# Tuning a helical minibinder against a cupin domain

The target is an (S)-ureidoglycine aminohydrolase cupin domain-containing protein from Bacteroidota, possibly just one domain of the full protein.

Target sequence: MNKIFINKNIDAEKLDKIKKWPIWEKDVSHFSISYEYTEECYIIEGRVMIECEGEIYHLEPGDFVRIDKGLSCIWDIKEKVRKYYDYIK

The binding site spans beta strands and adjoining loops. On the target, the aromatic side chains of Trp21, Trp24, Phe31, Tyr37 and Tyr87 lie among charged residues such as Lys26, Glu36 and Asp86. The binder, 92 residues long, meets this surface mainly with its third and fourth helices.

Starting binder sequence: SEEEEEEEIEMIIEILLENPDDADEIIEIIARDMTEEQFQIMQRMLQELYDRNQEQLEEEEGGGEENEELDQLIHRIQQKVAFYYRQYHAHQ

Structure prediction before any mutation:
């Protein structure tokens, strides 16, 4: 079953690798997205609520997040977000 | 120049939007030689197009079915570009 996973305690070695990923930014906004690829991201800045399959997830700086492909989610950006992101199979 | 790169990337985006069934093939070829600057420009332009289309949907209730399909297509292209770019450039 496709899921969202949040890890609040990634180690420094993993973070060093993540810091080479591209950065995405978005101001306060609200949008829907369907995932054809699994997203992995690390929240640098902001406050986001994601609703997916009836569950609500709160993202904040320091969170590493994996969003499995096949999910359809609503992002509700409460404070301007900056994140490192990658898309994988 | 940056203006010339933006014009080239805009043309690529138009081709992708007009030929969605070929998007994987086109993006895979383009991503091999894409610079980080070109990648950032393309992602920015796709996001701007998405934002503009969303603004238009909010203004035109009832006529948005085709524009909702465009939003989905833009997001799929954003994901594909990021995936293929990283696949070719992650080991540098």
């Amino acid at each position: 079953m496709n899921k969202i996973f949040i890890n609040k305690n990634i180690d420094a070695e993993k973070l060093d690798k993540i810091k080479k990923w591209p950065i995405w930014e978005k101001d306060v906004s609200h949008f829907s997205i369907s995932y054809e690829y699994t997203e992995e991201c690390y929240i640098i800045e902001g406050r986001v609520m994601i609703e997916c399959e009836g569950e609500i997830y709160h993202l904040e700086p320091g969170d590493f997040v994996r969003i499995d492909k096949g999910l359809s989610c609503i992002w509700d950006i409460k404070e301007k977000v900056r994140k490192y992101y990658d898309y994988i199979k | 120049s940056e203006e010339e790169e933006e014009e080239e990337i805009e043309m690529i985006i138009e081709i992708l939007l007009e030929n969605p069934d070929d998007a994987d093939e086109i993006i895979e070829i383009i991503a091999r030689d894409m610079t980080e600057e070109q990648f950032q420009i393309m992602q920015r332009m796709l996001q701007e197009l998405y934002d503009r289309n969303q603004e238009q949907l909010e203004e035109e209730e009832g006529g948005g079915e085709e524009n909702e399909e465009l939003d989905q297509l833009i997001h799929r292209i954003q994901q594909k570009v990021a995936f293929y770019y990283r696949q070719y450039h992650a080991h540098q």

Every structure and outcome here comes from prediction, and none has been measured. Each step changes the running best, initially the starting binder, and is compared with it.

## Gln79 to Asn

Gln79, in the binder's fourth helix, hydrogen-bonds to the target backbone at Ser34, Glu36 and Tyr37 and rests against the target's Tyr37 and Tyr87. Asparagine offers the same amide on a shorter side chain.

The change is predicted to destabilize the complex greatly and is dropped. No reliable binding arrangement emerges. A likely reason is reach: the amide may need glutamine's full length to meet the target backbone.

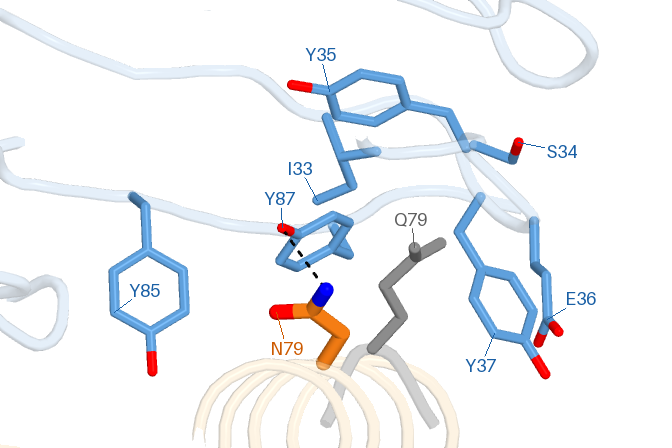
Gln79 to Asn near target residues Ile33 to Tyr37, Tyr85 and Tyr87, with the old side chain gray, the new one orange and the target's residues blue. Here and below, any dashes link polar atoms that lie close in one sampled model; the description keeps to bonds found in a majority of the models.

## His91 to Phe

His91 sits in the binder's C-terminal loop and makes no lasting contact with the target.

The Phe91 variant is expected to gain affinity and becomes the running best. The new ring lies against the target's Lys20, Trp21 and Pro22, while binder Arg86 gives up its contact with that tryptophan. Tryptophan, proline and the hydrocarbon stem of lysine present a nonpolar patch, which probably suits phenylalanine better than the more polar histidine.

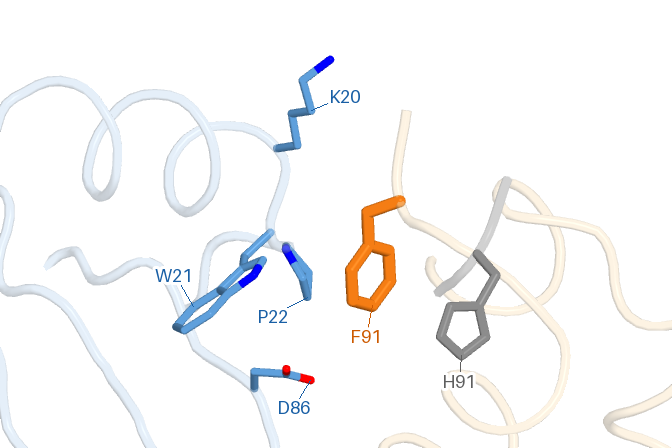
His91 to Phe by the target's Lys20, Trp21, Pro22 and Asp86, with the old binder overlaid on the new pose.

## Gln79 to Tyr and Arg86 to Pro

Both positions lie in the fourth helix. Gln79 bonds to the target backbone, and Arg86 packs against the target's Asp86 and forms a salt bridge with it.

Together the changes are predicted to reduce binding sharply, and neither is kept. The binder docks differently: Tyr79 lies against the target's Lys26, Asp27, Ser29 and Phe31, bonding to the Asp27 backbone, and Pro86 touches the target's Tyr85. Lost polar contacts and proline's tendency to break helices could both contribute.

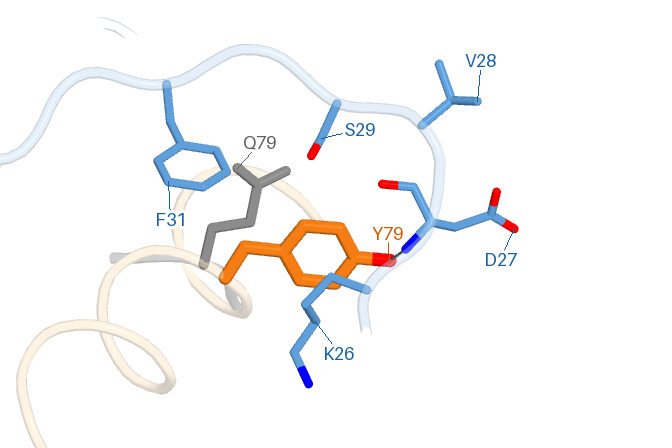
Gln79 to Tyr by target residues Lys26 to Ser29 and Phe31, with the old binder overlaid on the new pose.

## Phe83 to Tyr and Phe91 to Ile

Phe83, in the fourth helix, nestles against the target's Tyr37, Tyr87, Ile88 and Lys89. Phe91 covers the patch around the target's Trp21.

The predicted effect on binding is unfavorable, so both phenylalanines stay. Tyr83 retains the same neighbors, but Ile91 has no stable contact, and binder Arg86 stops packing on the target's Asp86. The uncovered patch is a plausible cause, although a cost from the added hydroxyl at 83 cannot be excluded.

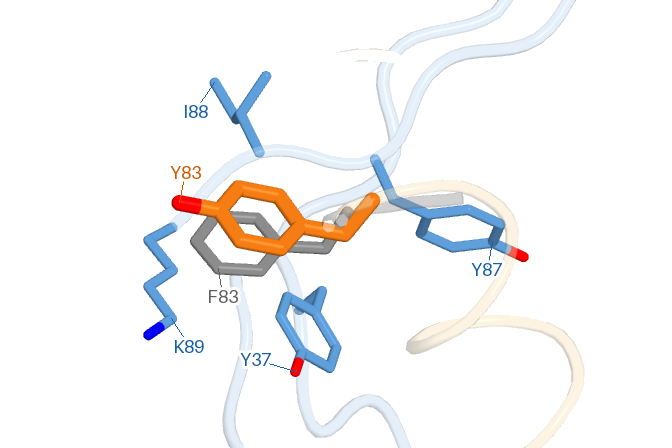
Phe83 to Tyr among the target's Tyr37, Tyr87, Ile88 and Lys89.

## Gln79 to Ile and Lys80 to Trp

Next to Gln79 and its backbone hydrogen bonds, binder Lys80 forms a salt bridge with the target's Glu36 and leans on the target's Tyr37.

The pair is predicted to destabilize the complex severely and is discarded. The binder finds no convincing placement. Isoleucine's side chain cannot hydrogen-bond, and tryptophan replaces a positive charge with bulk, so either change might be responsible.

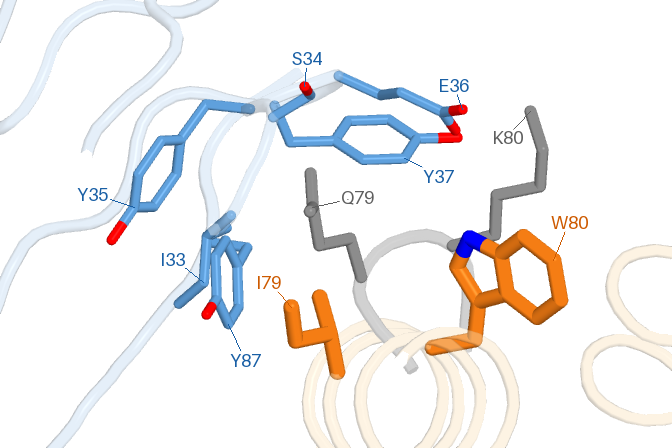
Gln79 to Ile and Lys80 to Trp near target residues Ile33 to Tyr37 and Tyr87.

## Lys80 to Ala and Phe91 to Leu

Binder Lys80 pairs with the target's Glu36, while Phe91 rests on the target's Lys20, Trp21 and Pro22.

This variant is expected to lose much of its affinity and is set aside. Ala80 still touches the target's Tyr37, but the salt bridge is gone, and Leu91 fails to settle on the target. Binder Arg86 also stops packing on the target's Asp86, and binder Asp24 no longer sits near the like charge of the target's Glu36. The individual costs are unresolved, but leucine's resemblance to isoleucine here suggests that position 91 needs a broad nonpolar ring to hold its patch.

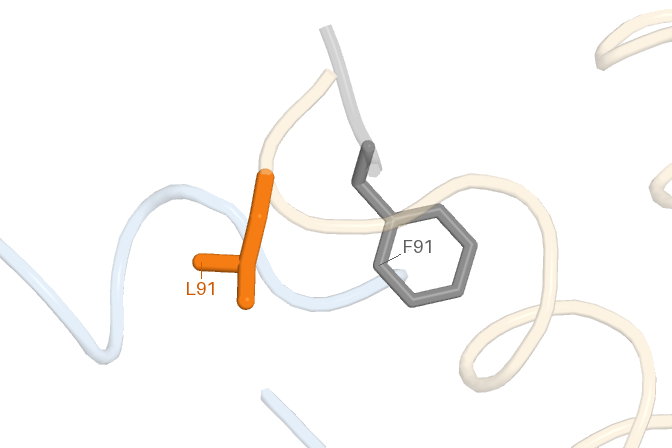
Phe91 to Leu, with the old binder overlaid on the new pose and no target residue near enough to draw.

## Arg76 to Lys

Arg76, in the fourth helix, only grazes the target's Glu36. Lysine preserves its positive charge.

The change is predicted to reduce binding, and arginine stays. Lys76 grazes the same glutamate, so the contacts do not explain the difference.

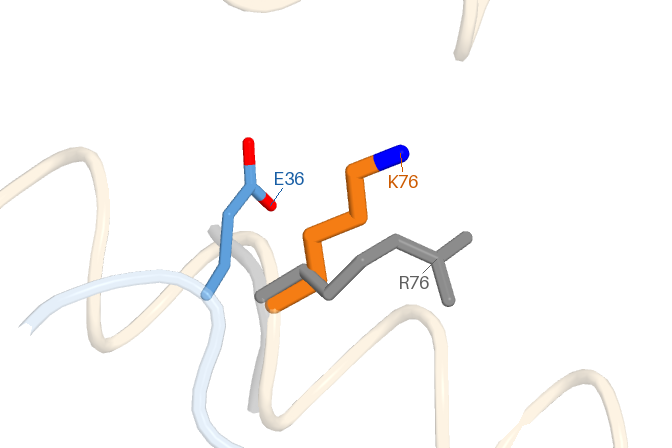
Arg76 to Lys near the target's Glu36.

## Phe39 to Ile and Arg86 to Thr

Phe39, in the binder's third helix, rests on the target's Pro22. Arg86 supplies the salt bridge to the target's Asp86.

The computed effect is strongly unfavorable, and both changes are rejected. No dependable pose is found. The pair removes a ring–proline contact and a charge pair, and introduces beta-branched residues, which tend to fit helices poorly. Any of these could matter.

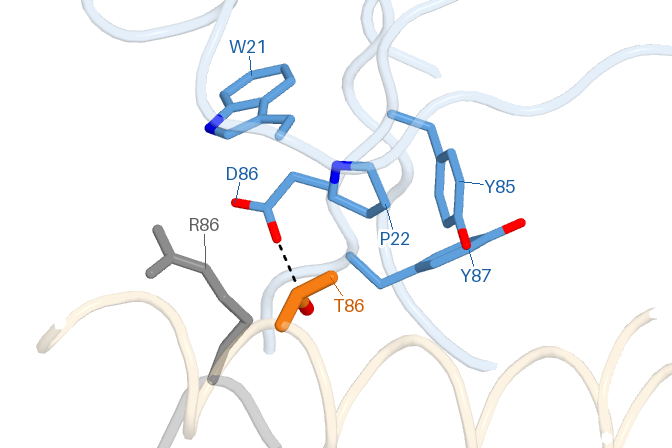
Arg86 to Thr near the target's Trp21, Pro22, Tyr85, Asp86 and Tyr87.

## Phe83 to Val and Arg86 to Tyr

These binder residues lie about a helical turn apart, Phe83 against the target's Tyr37 and Tyr87 to Lys89, and Arg86 against the target's Asp86.

The changes are predicted to destabilize the complex greatly and are not kept. The binder's position becomes uncertain. Valine probably fills too little of the space the ring occupied, while neutral tyrosine cannot replace the salt bridge.

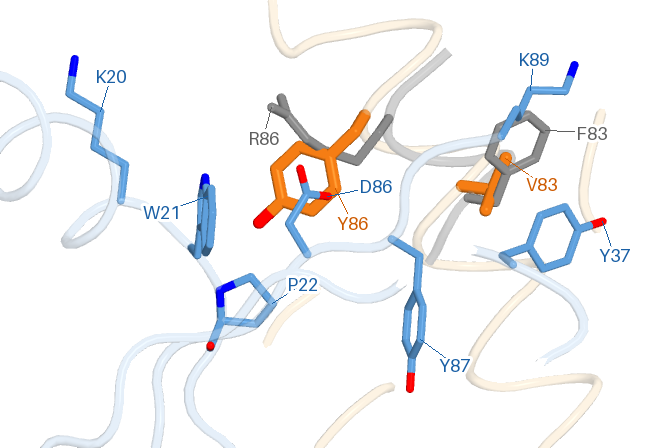
Phe83 to Val and Arg86 to Tyr near the target's Lys20, Trp21, Pro22, Tyr37, Asp86, Tyr87 and Lys89.

## Gln78 to Asp

Gln78 belongs to the fourth helix and has no persistent contact with the target.

The Asp78 variant is expected to lose affinity and is dropped. The aspartate brushes the target's Trp24, and contacts shift elsewhere. Binder Gln43 now packs on that tryptophan and bonds to the target's Tyr85, while binder Gln47 trades its bond to Trp24 for one to the target's Glu25 backbone. Binder Asp24 loses a hydrogen bond to the target's Tyr37, and Phe91 leaves the target's Trp21. A short, charged side chain beside an aromatic surface may unsettle the wider fit.

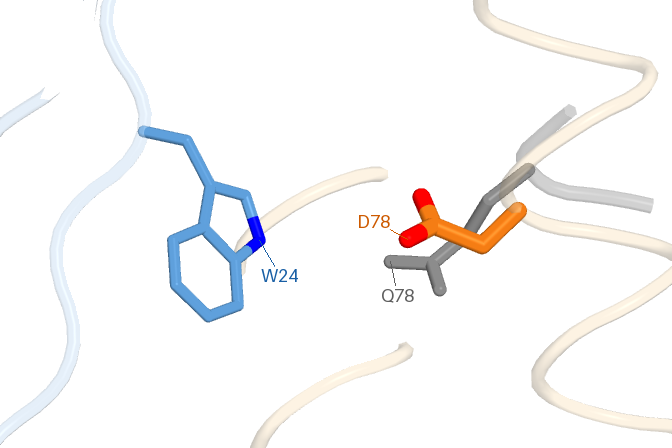
Gln78 to Asp beside the target's Trp24.

## Ala82 to Ser

Ala82, in the fourth helix, sets its methyl group against the target's Tyr87. Serine adds a hydroxyl.

The prediction is a large reduction in binding, so alanine stays. Ser82 still touches Tyr87, though binder Asp24 loses its bond to the target's Tyr37. So small a contact difference hardly explains the result; burying a hydroxyl without a partner may be the greater cost.

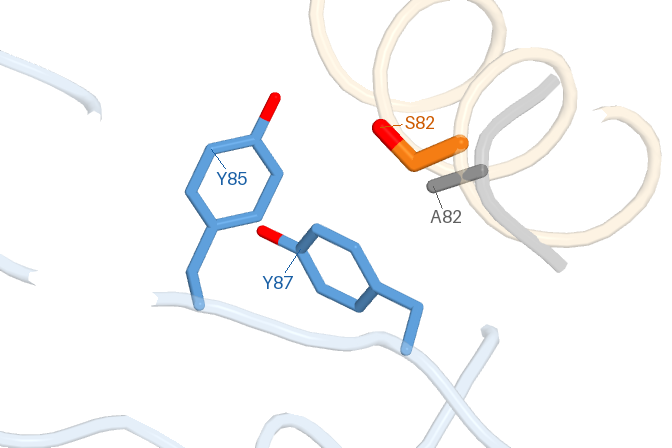
Ala82 to Ser beside the target's Tyr85 and Tyr87.

## Asp24 to Glu and Asp51 to Glu

Binder Asp24, in the second helix, bonds to the target's Tyr37 and lies near the negative charge of the target's Glu36. Asp51, in the third helix, forms a salt bridge with the target's Lys26.

Lengthening both is predicted to be very unfavorable, and the aspartates are retained. The complex has no well-supported arrangement. Since both charges are preserved, placement probably matters, though it is unclear at which position.

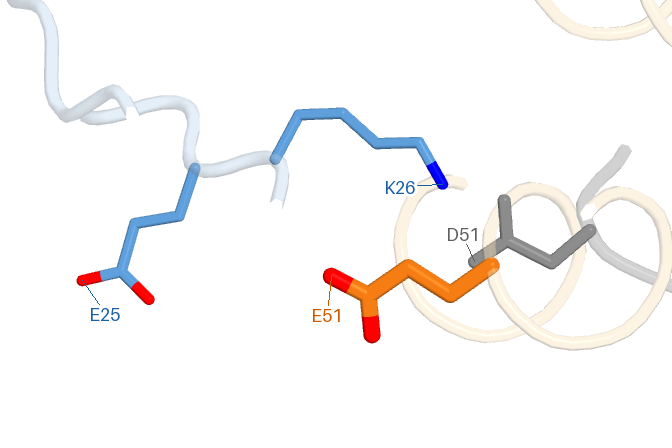
Asp51 to Glu near the target's Glu25 and Lys26.

## His75 to Tyr and Tyr84 to Phe

In the fourth helix, His75 lies against the target's Phe31 and Ile33, and Tyr84 makes glancing contact with the target's Tyr37.

This pair is predicted to destabilize the complex severely and is discarded. No trustworthy pose results. A larger ring at 75 may crowd the target strand, but the hydroxyl removed from 84 could also contribute.

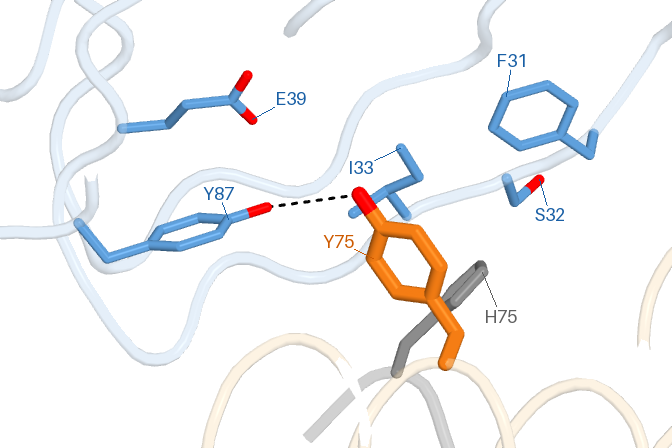
His75 to Tyr near the target's Phe31, Ser32, Ile33, Glu39 and Tyr87.

## His75 to Leu and Phe83 to Ile

Both binder rings provide packing, His75 on the target's Phe31 and Ile33, and Phe83 on the target's Tyr37 and Tyr87 to Lys89.

The variant is expected to suffer a large loss of affinity and is not carried forward. Again the binder cannot be placed reliably. As with valine, an aliphatic residue at 83 may fill the ring's space poorly, although leucine at 75 could share the blame.

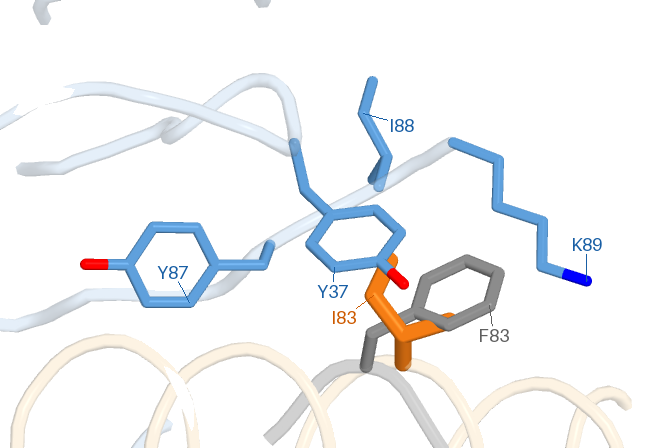
Phe83 to Ile among the target's Tyr37, Tyr87, Ile88 and Lys89.

## Gln79 to Glu and Lys80 to Gly

Binder Gln79 bonds to the backbone around the target's Glu36, and Lys80 pairs with that glutamate's side chain.

The changes are predicted to reduce binding drastically, and neither survives. No clear binding mode remains. Glutamate matches glutamine's length but lacks its hydrogen-bond donor and brings negative charge toward Glu36. Glycine removes the compensating positive charge and may loosen the helix.

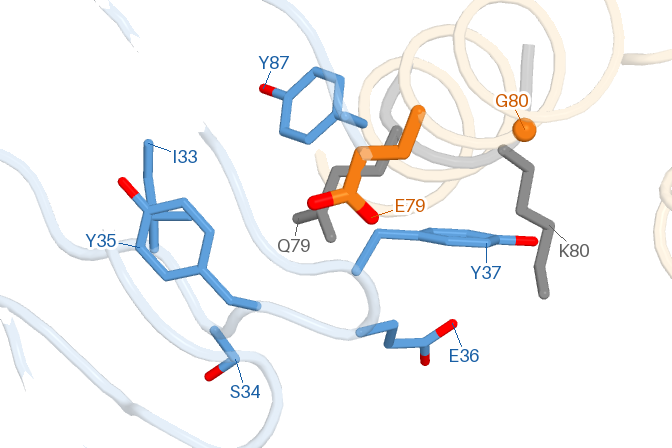
Gln79 to Glu and Lys80 to Gly near target residues Ile33 to Tyr37 and Tyr87.

## Gln54 to Glu and His75 to Gln

Gln54, in the third helix, has no regular partner on the target. His75 packs against the target's Phe31 and Ile33.

The predicted effect is favorable, and this variant becomes the running best. Glu54 joins binder Asp51 in pairing with the target's Lys26. Gln75 keeps the Ile33 contact and exchanges Phe31 packing for a hydrogen bond to the target's Ser32 backbone. Binder Gln43 also gains a bond to the target's Tyr85. A flexible amide plausibly suits the exposed backbone better than histidine, tyrosine or leucine, but the gain cannot be assigned to either change alone.

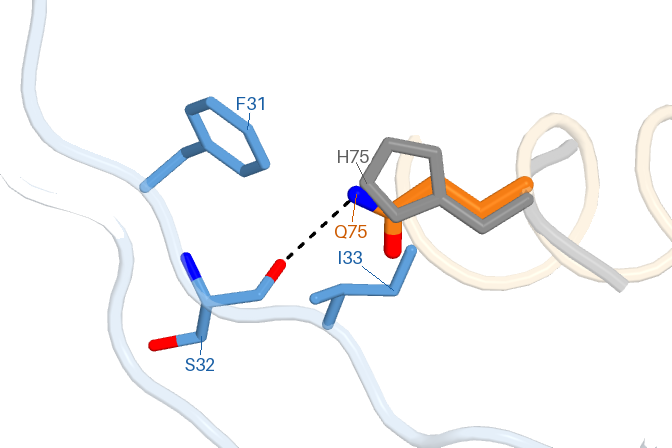
His75 to Gln beside the target's Phe31, Ser32 and Ile33.

## Tyr50 to Phe

In the running best, Tyr50 of the third helix only skims the target's Lys26 and Phe31.

Removing its hydroxyl is predicted to destabilize the complex, so tyrosine stays. Phe50 packs more definitely on Phe31, but binder Asp24 loses its bond to the target's Tyr37. A small shift of the binder might link the two, though the local contacts offer no clear explanation.

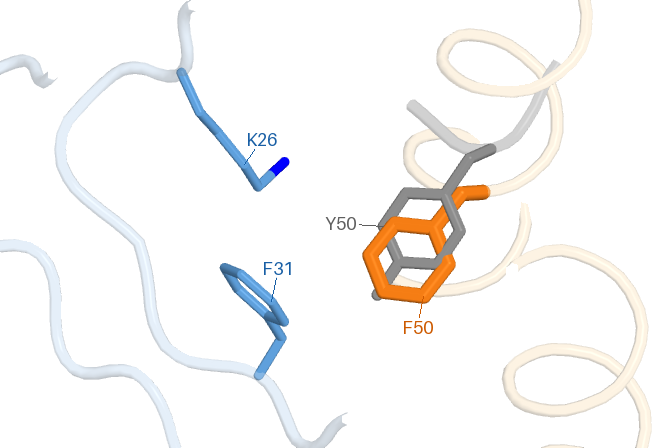
Tyr50 to Phe near the target's Lys26 and Phe31.

## The resulting design

The best design overall carries His91 to Phe, Gln54 to Glu and His75 to Gln. It is predicted to bind better than the starting binder, and its interface is modelled with confidence.

Final binder sequence: SEEEEEEEIEMIIEILLENPDDADEIIEIIARDMTEEQFQIMQRMLQELYDRNEEQLEEEEGGGEENEELDQLIQRIQQKVAFYYRQYHAFQ

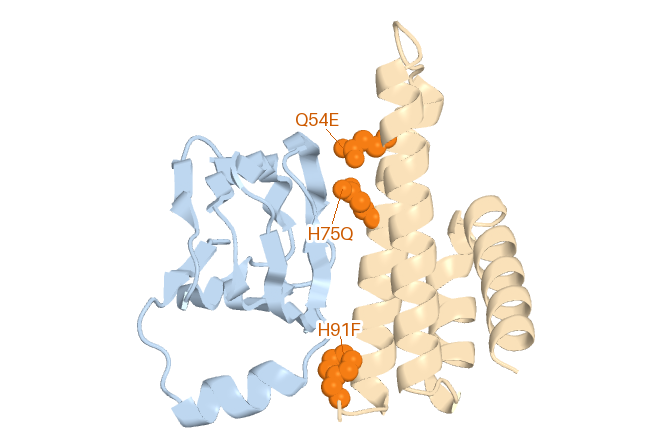
The final complex, with the target pale blue, the binder pale orange and side chains that differ from the start as orange spheres.

## What this target wants from a binder

The predictions favor an interface centered on the binder's fourth helix. Glutamine at 79 reaches the target backbone, a small nonpolar alanine at 82 fits against the target's Tyr87, and phenylalanine at 83 packs against the target's Tyr37 and Tyr87 to Lys89. Even the conservative changes at 79 and 82 carry large predicted costs on their own.

Around this center, the favored design places phenylalanines at 39 and 91 against the target's Pro22 region. Its charges complement the target's: Lys80 meets Glu36, Arg86 meets Asp86, and Asp51 and Glu54 meet Lys26. Binder glutamines at 43, 47 and 75 bond to the target's Tyr85, Trp24 and Ser32 backbone, respectively. Much of this evidence comes from paired changes, so individual contributions are less certain.

The predictions argue against replacing the phenylalanines with aliphatic residues, removing the salt bridges, placing aspartate at 78, or putting proline or glycine in the fourth helix. They also favor leaving Tyr50 and Arg76 alone, despite their light contacts, and not lengthening Asp24 and Asp51 together.